Designing a nanobody against cobalt-precorrin-2 C(20)-methyltransferase

The starting design is a 116-residue nanobody that sits against a loop-rich patch of cobalt-precorrin-2 C(20)-methyltransferase from Bacteroidaceae. All structures and binding outcomes here are computational estimates, and none has been measured.

Target: MSPIQFVSLGPGEAELITLKGLKALQNADCIFCPETPVRDGHSLSRAADIMLRLDIPANRIRRFSLPMSKQRTDALNAYDQVYAAALSLHHAGKKVAIVAEGDAGFYSSVHYIYEKLQAAGIPVEQIAGIPAFIAAGARGGLHIASQEERLTVIPGITTAEEIERLIQSQNTVVIMKLSQCTDEVHRCIRLHPEYDYRYFENVGTPQEKYISDGQQLETLRFPYFSLLIIRHNGF

Starting nanobody: QLQLVESGGGLVQAGGSMRLSCAASGTYDIIIMGWHRQAPGKQRELVAKILDDIPTYDDSVKGRFTISRDNTKNTVYLQMNSLKVEDTAVYYCAALLRKNTNKLYWGQGTQVTVSS

Here is the predicted structure of the unmutated complex.
Amino acid sequence: MSPIQFVSLGPGEAELITLKGLKALQNADCIFCPETPVRDGHSLSRAADIMLRLDIPANRIRRFSLPMSKQRTDALNAYDQVYAAALSLHHAGKKVAIVAEGDAGFYSSVHYIYEKLQAAGIPVEQIAGIPAFIAAGARGGLHIASQEERLTVIPGITTAEEIERLIQSQNTVVIMKLSQCTDEVHRCIRLHPEYDYRYFENVGTPQEKYISDGQQLETLRFPYFSLLIIRHNGF
Amino acid sequence: QLQLVESGGGLVQAGGSMRLSCAASGTYDIIIMGWHRQAPGKQRELVAKILDDIPTYDDSVKGRFTISRDNTKNTVYLQMNSLKVEDTAVYYCAALLRKNTNKLYWGQGTQVTVSS
């Protein structure tokens, strides 16, 4: 039986999917993709938008809604429903794919489903993709890390002191979900106007925004889909 | 385009003093000015920098070297006292612009030789 495939879509631009990922989507009978509820009673799925731009038939795409609740049980219930549906389709001989934006192995919530299927003895395969911060580096023309520099990715919560410590120890710092640490990032910019700040919103989409002037960031309120790359200036 | 013009340098006896100067061209908003040095067979290393008005020194020169800046002339000075033979190096002026923190500007370098 063919494995259930976890397919990375890349950061938003359809052409940044891998050839292997595209082939997996084209061969799938059913594709599960996340969607996010929005205020006006509709939902958004960047994953679905990418697949539709790649001419994947809409009738193969099965959306599942991720609750905005921070309670773990609500999120696990949604993933458990996808697990049960994927398992049932697999036993029926269907080719199943489950998609993730960016890279399926990099801060991807669908990995919970991957582990459950693997524990149940189901063959699973993970297909790599381009994480948003790699695409952000290309957008900004950055050498994100060079020579002996290290890279630290912070998935939201941090402090100005932690950022300072990392920069001082030759790390490039990538911060995702800046809305979770807005005040600390502003404080870091005030304390260290000399660091190289590269700010991105909605990388890989038509709504992409790029700011390379740290002074503009001091009062900016950060949206959910934002990331920041901080480097020592080499002085 | 920003250019850095260094002056000073030369031969000095151990225990002696020397003053380096570096003038930046134009009317750029420079956030950091400072000095690096490169001894024979070693990598270029920070000696002292001044971020706006706040100086920072490498541990090997604290108490002996003083960095200062004249913002009206966009000029940075390095006063080097109690010089040691291990201070022998090519000294490079460097600057960082407030609006372009991803590029360092370098002077041509000036030789400082401390004889025993």

Numbering runs sequentially along each chain rather than by an antibody scheme. Every swap is in the binder, and every residue numbered above 116 is the target's.

The binder gathers Ile32, His36, Leu46, Lys49, Ala94 and Leu104 around the target's terminal Phe235. Ile31, Ile32 and Leu51 lie against the target's Pro193–Glu194 loop, while CDR3, the third binding loop, reaches across to Tyr195, Gln215 and Asn233. Each round alters the template, meaning the best design so far, and is judged against it.

1. What happens on changing isoleucine 32 to leucine, leucine 51 to valine and leucine 104 to proline? Prediction: the design ranks higher and becomes the template. The pose shifts, bringing Leu32 and Val51 against target Pro193. The unchanged Lys49 leaves Phe235, lies against Glu194, and hydrogen-bonds to His192 and the Leu191 backbone. That polar setting plausibly suits a lysine better, though no single swap can take the credit.

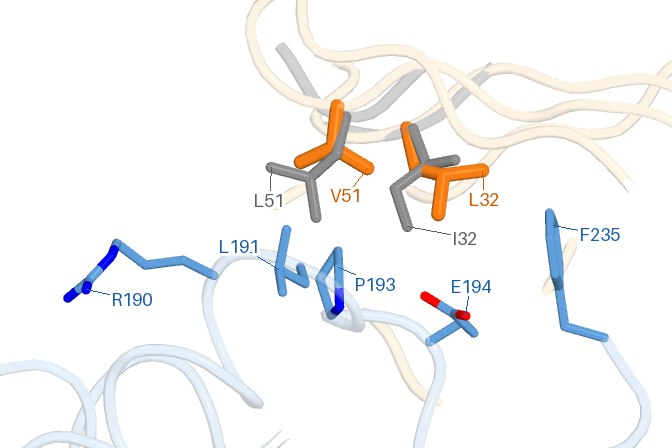
Isoleucine 32 to leucine and leucine 51 to valine near Pro193 and Glu194, with the old binder overlaid on the new pose, old side chains gray, new ones orange and target residues blue. In every panel, a dashed line is a polar contact in that particular model; some don't hold up in repeat predictions, and the text doesn't count them.

2. How does the template respond to isoleucine 31 to threonine, lysine 49 to phenylalanine and alanine 94 to leucine? Prediction: computed affinity falls sharply. No reliable pose emerges, so only the old contacts offer clues. Phenylalanine cannot reproduce Lys49's hydrogen bonds or its salt bridge to target Glu194, a likely cost, although the other swaps may also disturb packing at Pro193 and Phe235.

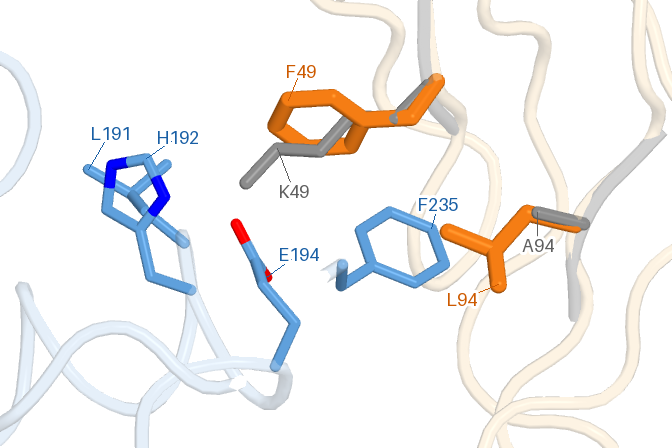
Lysine 49 to phenylalanine and alanine 94 to leucine, overlaid on the earlier pose near target His192, Glu194 and Phe235.

3. What follows from arginine 98 to tyrosine and proline 104 to valine? Prediction: the variant ranks lower. Position 98 still only grazes target Gln215, and 104 still meets Phe235. The loss may lie elsewhere, since Leu32 and Thr101 both lose contact with Pro193, including Thr101's hydrogen bond to its backbone.

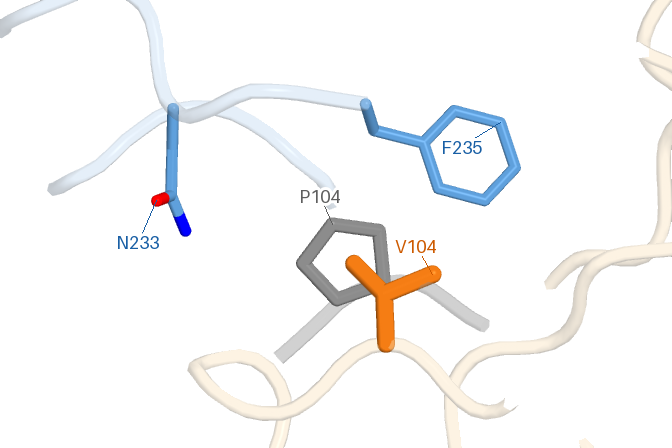
Proline 104 to valine beside target Asn233 and Phe235.

4. What about isoleucine 31 to tyrosine, lysine 49 to arginine and asparagine 102 to proline? Prediction: modelled affinity is lower. In a shifted pose, Arg49 keeps the Glu194 salt bridge and the bond to Leu191, but not the one to His192. Pro102 gives up asparagine's hydrogen bond to Asn233, and Thr101 leaves Pro193. New contacts from Tyr31 and Arg98 to target Gln215 apparently fail to compensate.

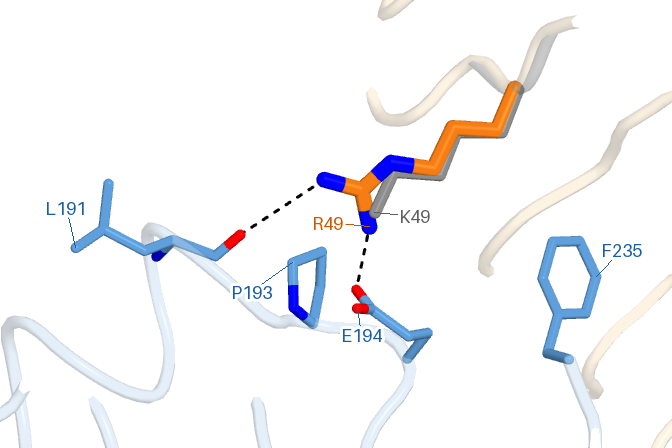
Lysine 49 to arginine near target Leu191 and Glu194, with the old binder overlaid on the new pose.

5. Where do leucine 32 to isoleucine, isoleucine 54 to threonine and proline 104 to leucine lead? Prediction: the design ranks far lower, with no dependable pose. Two swaps restore starting residues at positions touching target Phe235, which may undo the fit reached in round 1. Ile54 has no steady contact in the template, so its part is unclear.

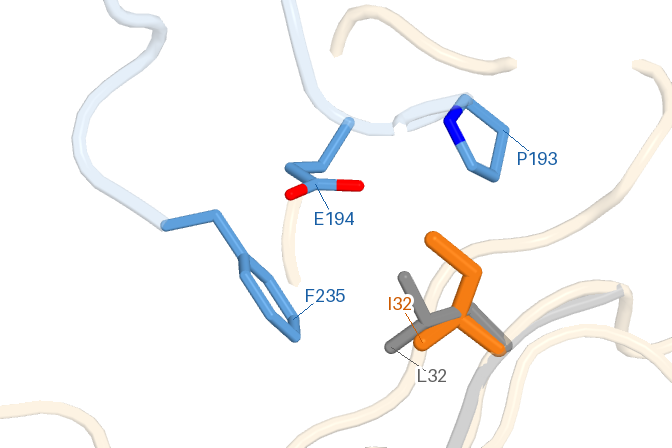
Leucine 32 to isoleucine, overlaid on the earlier pose beside target Pro193, Glu194 and Phe235.

6. What is the effect of leucine 96 to isoleucine, threonine 101 to isoleucine and asparagine 102 to glutamine? Prediction: expected affinity is about level, and the template stays. Ile96 covers target Glu194 and Phe235 as leucine does. Side-chain hydrogen bonds to Pro193 and Asn233 disappear, but Ile101 keeps the backbone bond to Asn233 and now rests on Glu194 and Gln215, perhaps balancing the loss.

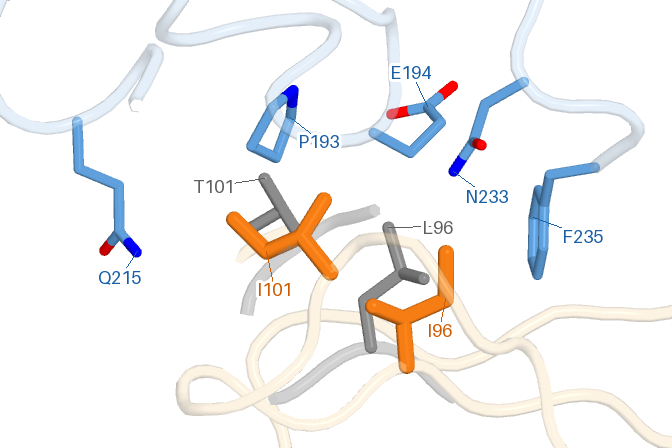
Threonine 101 to isoleucine and leucine 96 to isoleucine among target Glu194, Gln215, Asn233 and Phe235.

7. How do lysine 99 to serine and proline 104 to alanine fare? Prediction: computed affinity rises, and both swaps enter the template. Neither residue at 99 holds a steady contact, and alanine touches target Phe235 as proline does. A smaller side chain may fit the ring more comfortably, but the contacts do not explain the gain.

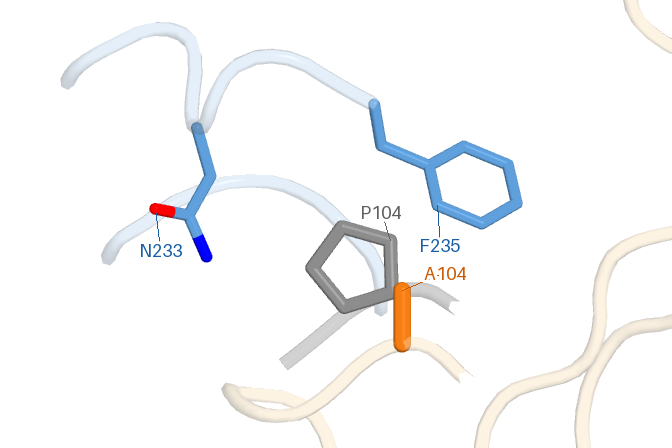
Proline 104 to alanine beside target Asn233 and Phe235.

8. What comes of leucine 32 to tyrosine, valine 51 to lysine and threonine 101 to phenylalanine? Prediction: the variant ranks much lower and cannot be placed with confidence. All three original residues touch target Pro193, and all three replacements are larger, so crowding is plausible. Phenylalanine also lacks the hydroxyl that threonine offers to the Pro193 backbone.

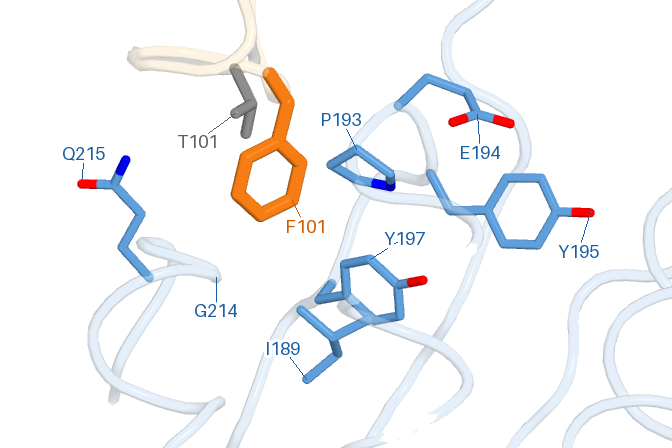
Threonine 101 to phenylalanine near target Pro193, Tyr195 and Gln215.

9. What happens with proline 55 to threonine, threonine 56 to leucine and alanine 94 to isoleucine? Prediction: modelled affinity is higher, and all three carry forward. Ile94 presents more hydrocarbon to target Phe235, and the binder's Trp106 joins it there as Leu32 withdraws. Leu56 brushes His192, while Thr55 makes no steady contact. A snugger pocket for the aromatic ring is a reasonable inference, though the swaps are not separated.

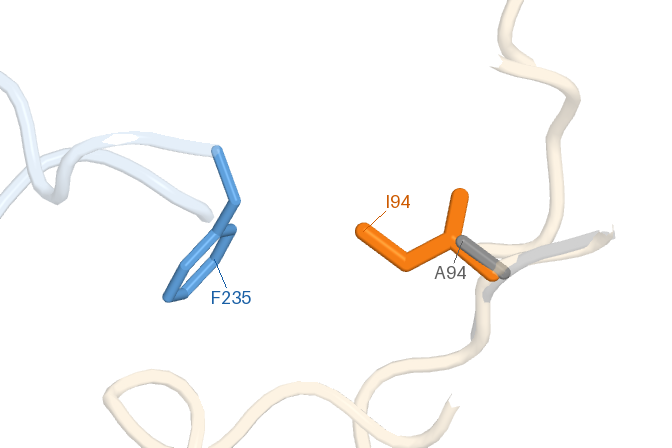
Alanine 94 to isoleucine beside target Phe235.

10. How does the design fare with valine 51 to asparagine, serine 99 to lysine and alanine 104 to proline? Prediction: it ranks lower. Asn51 trades packing against target Pro193 for a hydrogen bond to the Arg190 backbone, and Leu32 loses Glu194. The other two swaps reverse round 7, so asparagine alone cannot be blamed.

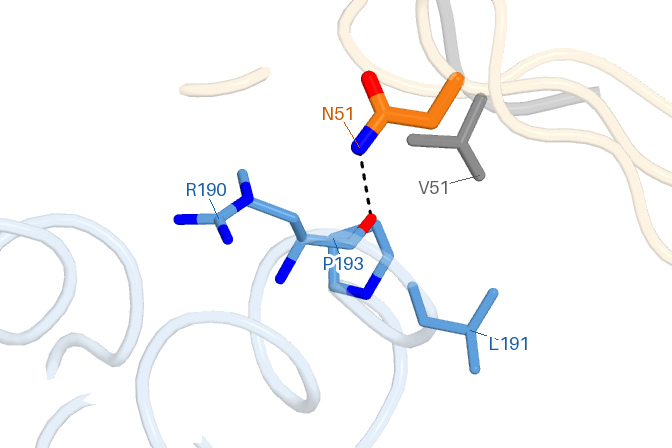
Valine 51 to asparagine near target Arg190, Leu191 and Pro193.

11. What results from isoleucine 94 to alanine and alanine 104 to leucine? Prediction: expected affinity falls steeply. Both positions still touch target Phe235, and Leu32, Leu46 and Lys49 join them, but Leu96 leaves the ring. At Pro193, Leu32 loses its packing and Thr101 its hydrogen bond. Where the bulk sits around Phe235 seems to matter more than how many residues reach it.

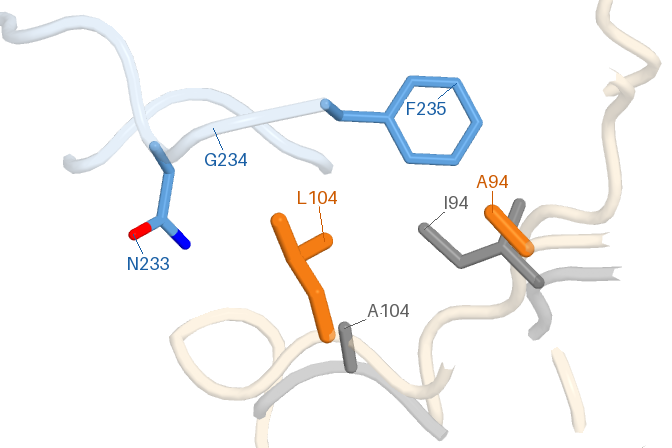
Alanine 104 to leucine and isoleucine 94 to alanine near target Asn233, Gly234 and Phe235.

12. What about isoleucine 31 to leucine, isoleucine 94 to threonine and leucine 96 to valine? Prediction: this combination ranks far below the template. Leu31 keeps target Pro193, but the smaller, polar Thr94 no longer holds Phe235, and the shorter Val96 loses Glu194. Together these suggest an underfilled interface.

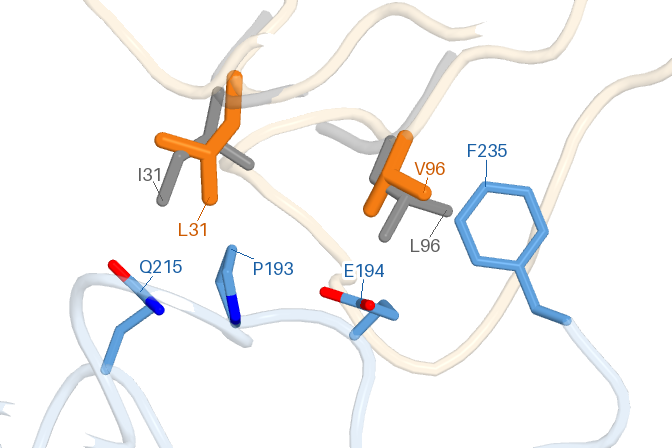
Leucine 96 to valine and isoleucine 31 to leucine near target Pro193, Glu194 and Phe235.

13. Where do isoleucine 31 to tryptophan, valine 51 to aspartate and arginine 98 to glutamine lead? Prediction: computed affinity is much lower, and no trustworthy pose appears. In the template, Ile31 and Val51 both rest on target Pro193, while Arg98 only skims Gln215. Tryptophan may crowd the proline, and aspartate would put a negative charge beside its nonpolar ring and near acidic Glu194.

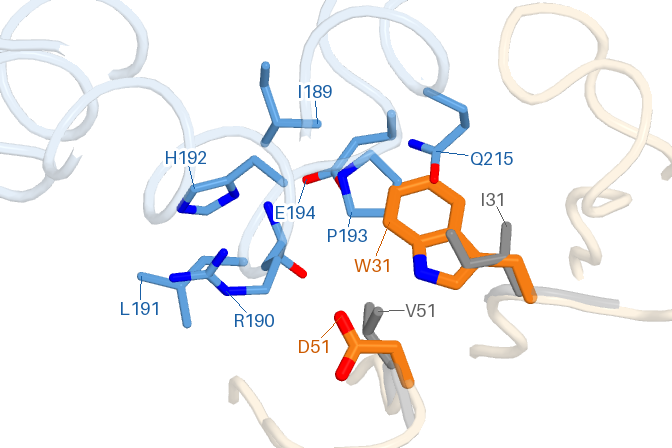
Isoleucine 31 to tryptophan and valine 51 to aspartate, overlaid on the earlier pose near target Leu191, Pro193 and Glu194.

14. What follows from leucine 56 to threonine and threonine 101 to lysine? Prediction: modelled affinity falls a long way. Lys101 still touches target Pro193 but loses the hydrogen bond to its backbone and the packing against Gln215. Position 56 grazes Glu164 instead of His192, and the binder's His36 leaves Phe235. Round 6 loses the same hydrogen bond without an overall penalty, so lysine's length or charge, or the swap at 56, may matter more.

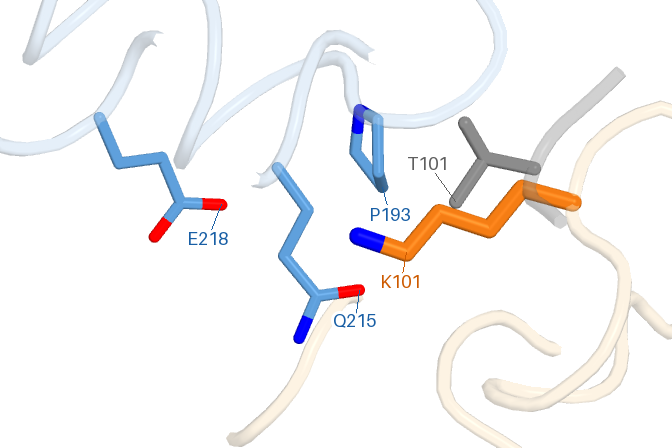
Threonine 101 to lysine near target Pro193, Gln215 and Glu218.

The best design is the template from round 9, which ranks far higher than the start and has a confidently predicted interface. It carries Leu32 and Val51 from round 1, Ser99 and Ala104 from round 7, and Thr55, Leu56 and Ile94 from round 9.

Final nanobody: QLQLVESGGGLVQAGGSMRLSCAASGTYDIILMGWHRQAPGKQRELVAKIVDDITLYDDSVKGRFTISRDNTKNTVYLQMNSLKVEDTAVYYCIALLRSNTNKAYWGQGTQVTVSS

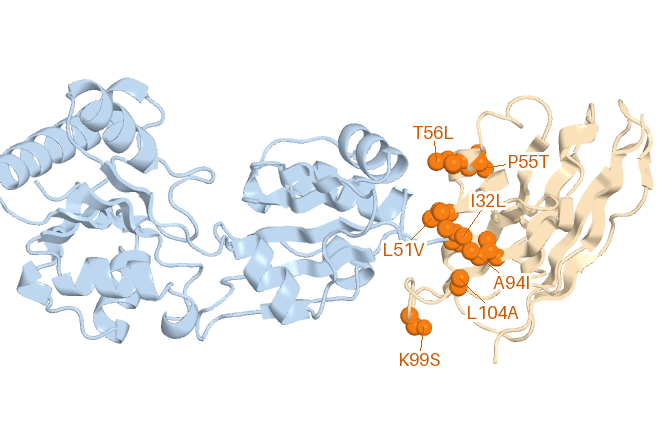
The whole final complex, with the target pale blue, the binder pale orange and side chains that differ from the start as orange spheres.

The predictions favor a binder that holds both the target's Phe235 and its Leu191–Glu194 stretch, though grouped swaps make each preference an inference. For Phe235, they favor a largely hydrophobic pocket of His36, Ile94, Leu96, Ala104 and Trp106, with bulk at 94 and a small side chain at 104. Around Pro193, they favor moderate aliphatic residues at 31, 32 and 51, with Ile54 resting on nearby Leu191.

Among polar contacts, the favored anchor is Lys49, which pairs with target Glu194 and hydrogen-bonds to His192 and the Leu191 backbone. Thr101 and Asn102 add bonds to Pro193 and Asn233, although a variant with isoleucine and glutamine there ranks about the same. The predictions argue against replacing Lys49, placing aromatic or charged side chains around Pro193, shrinking 94 and 96, or enlarging 104.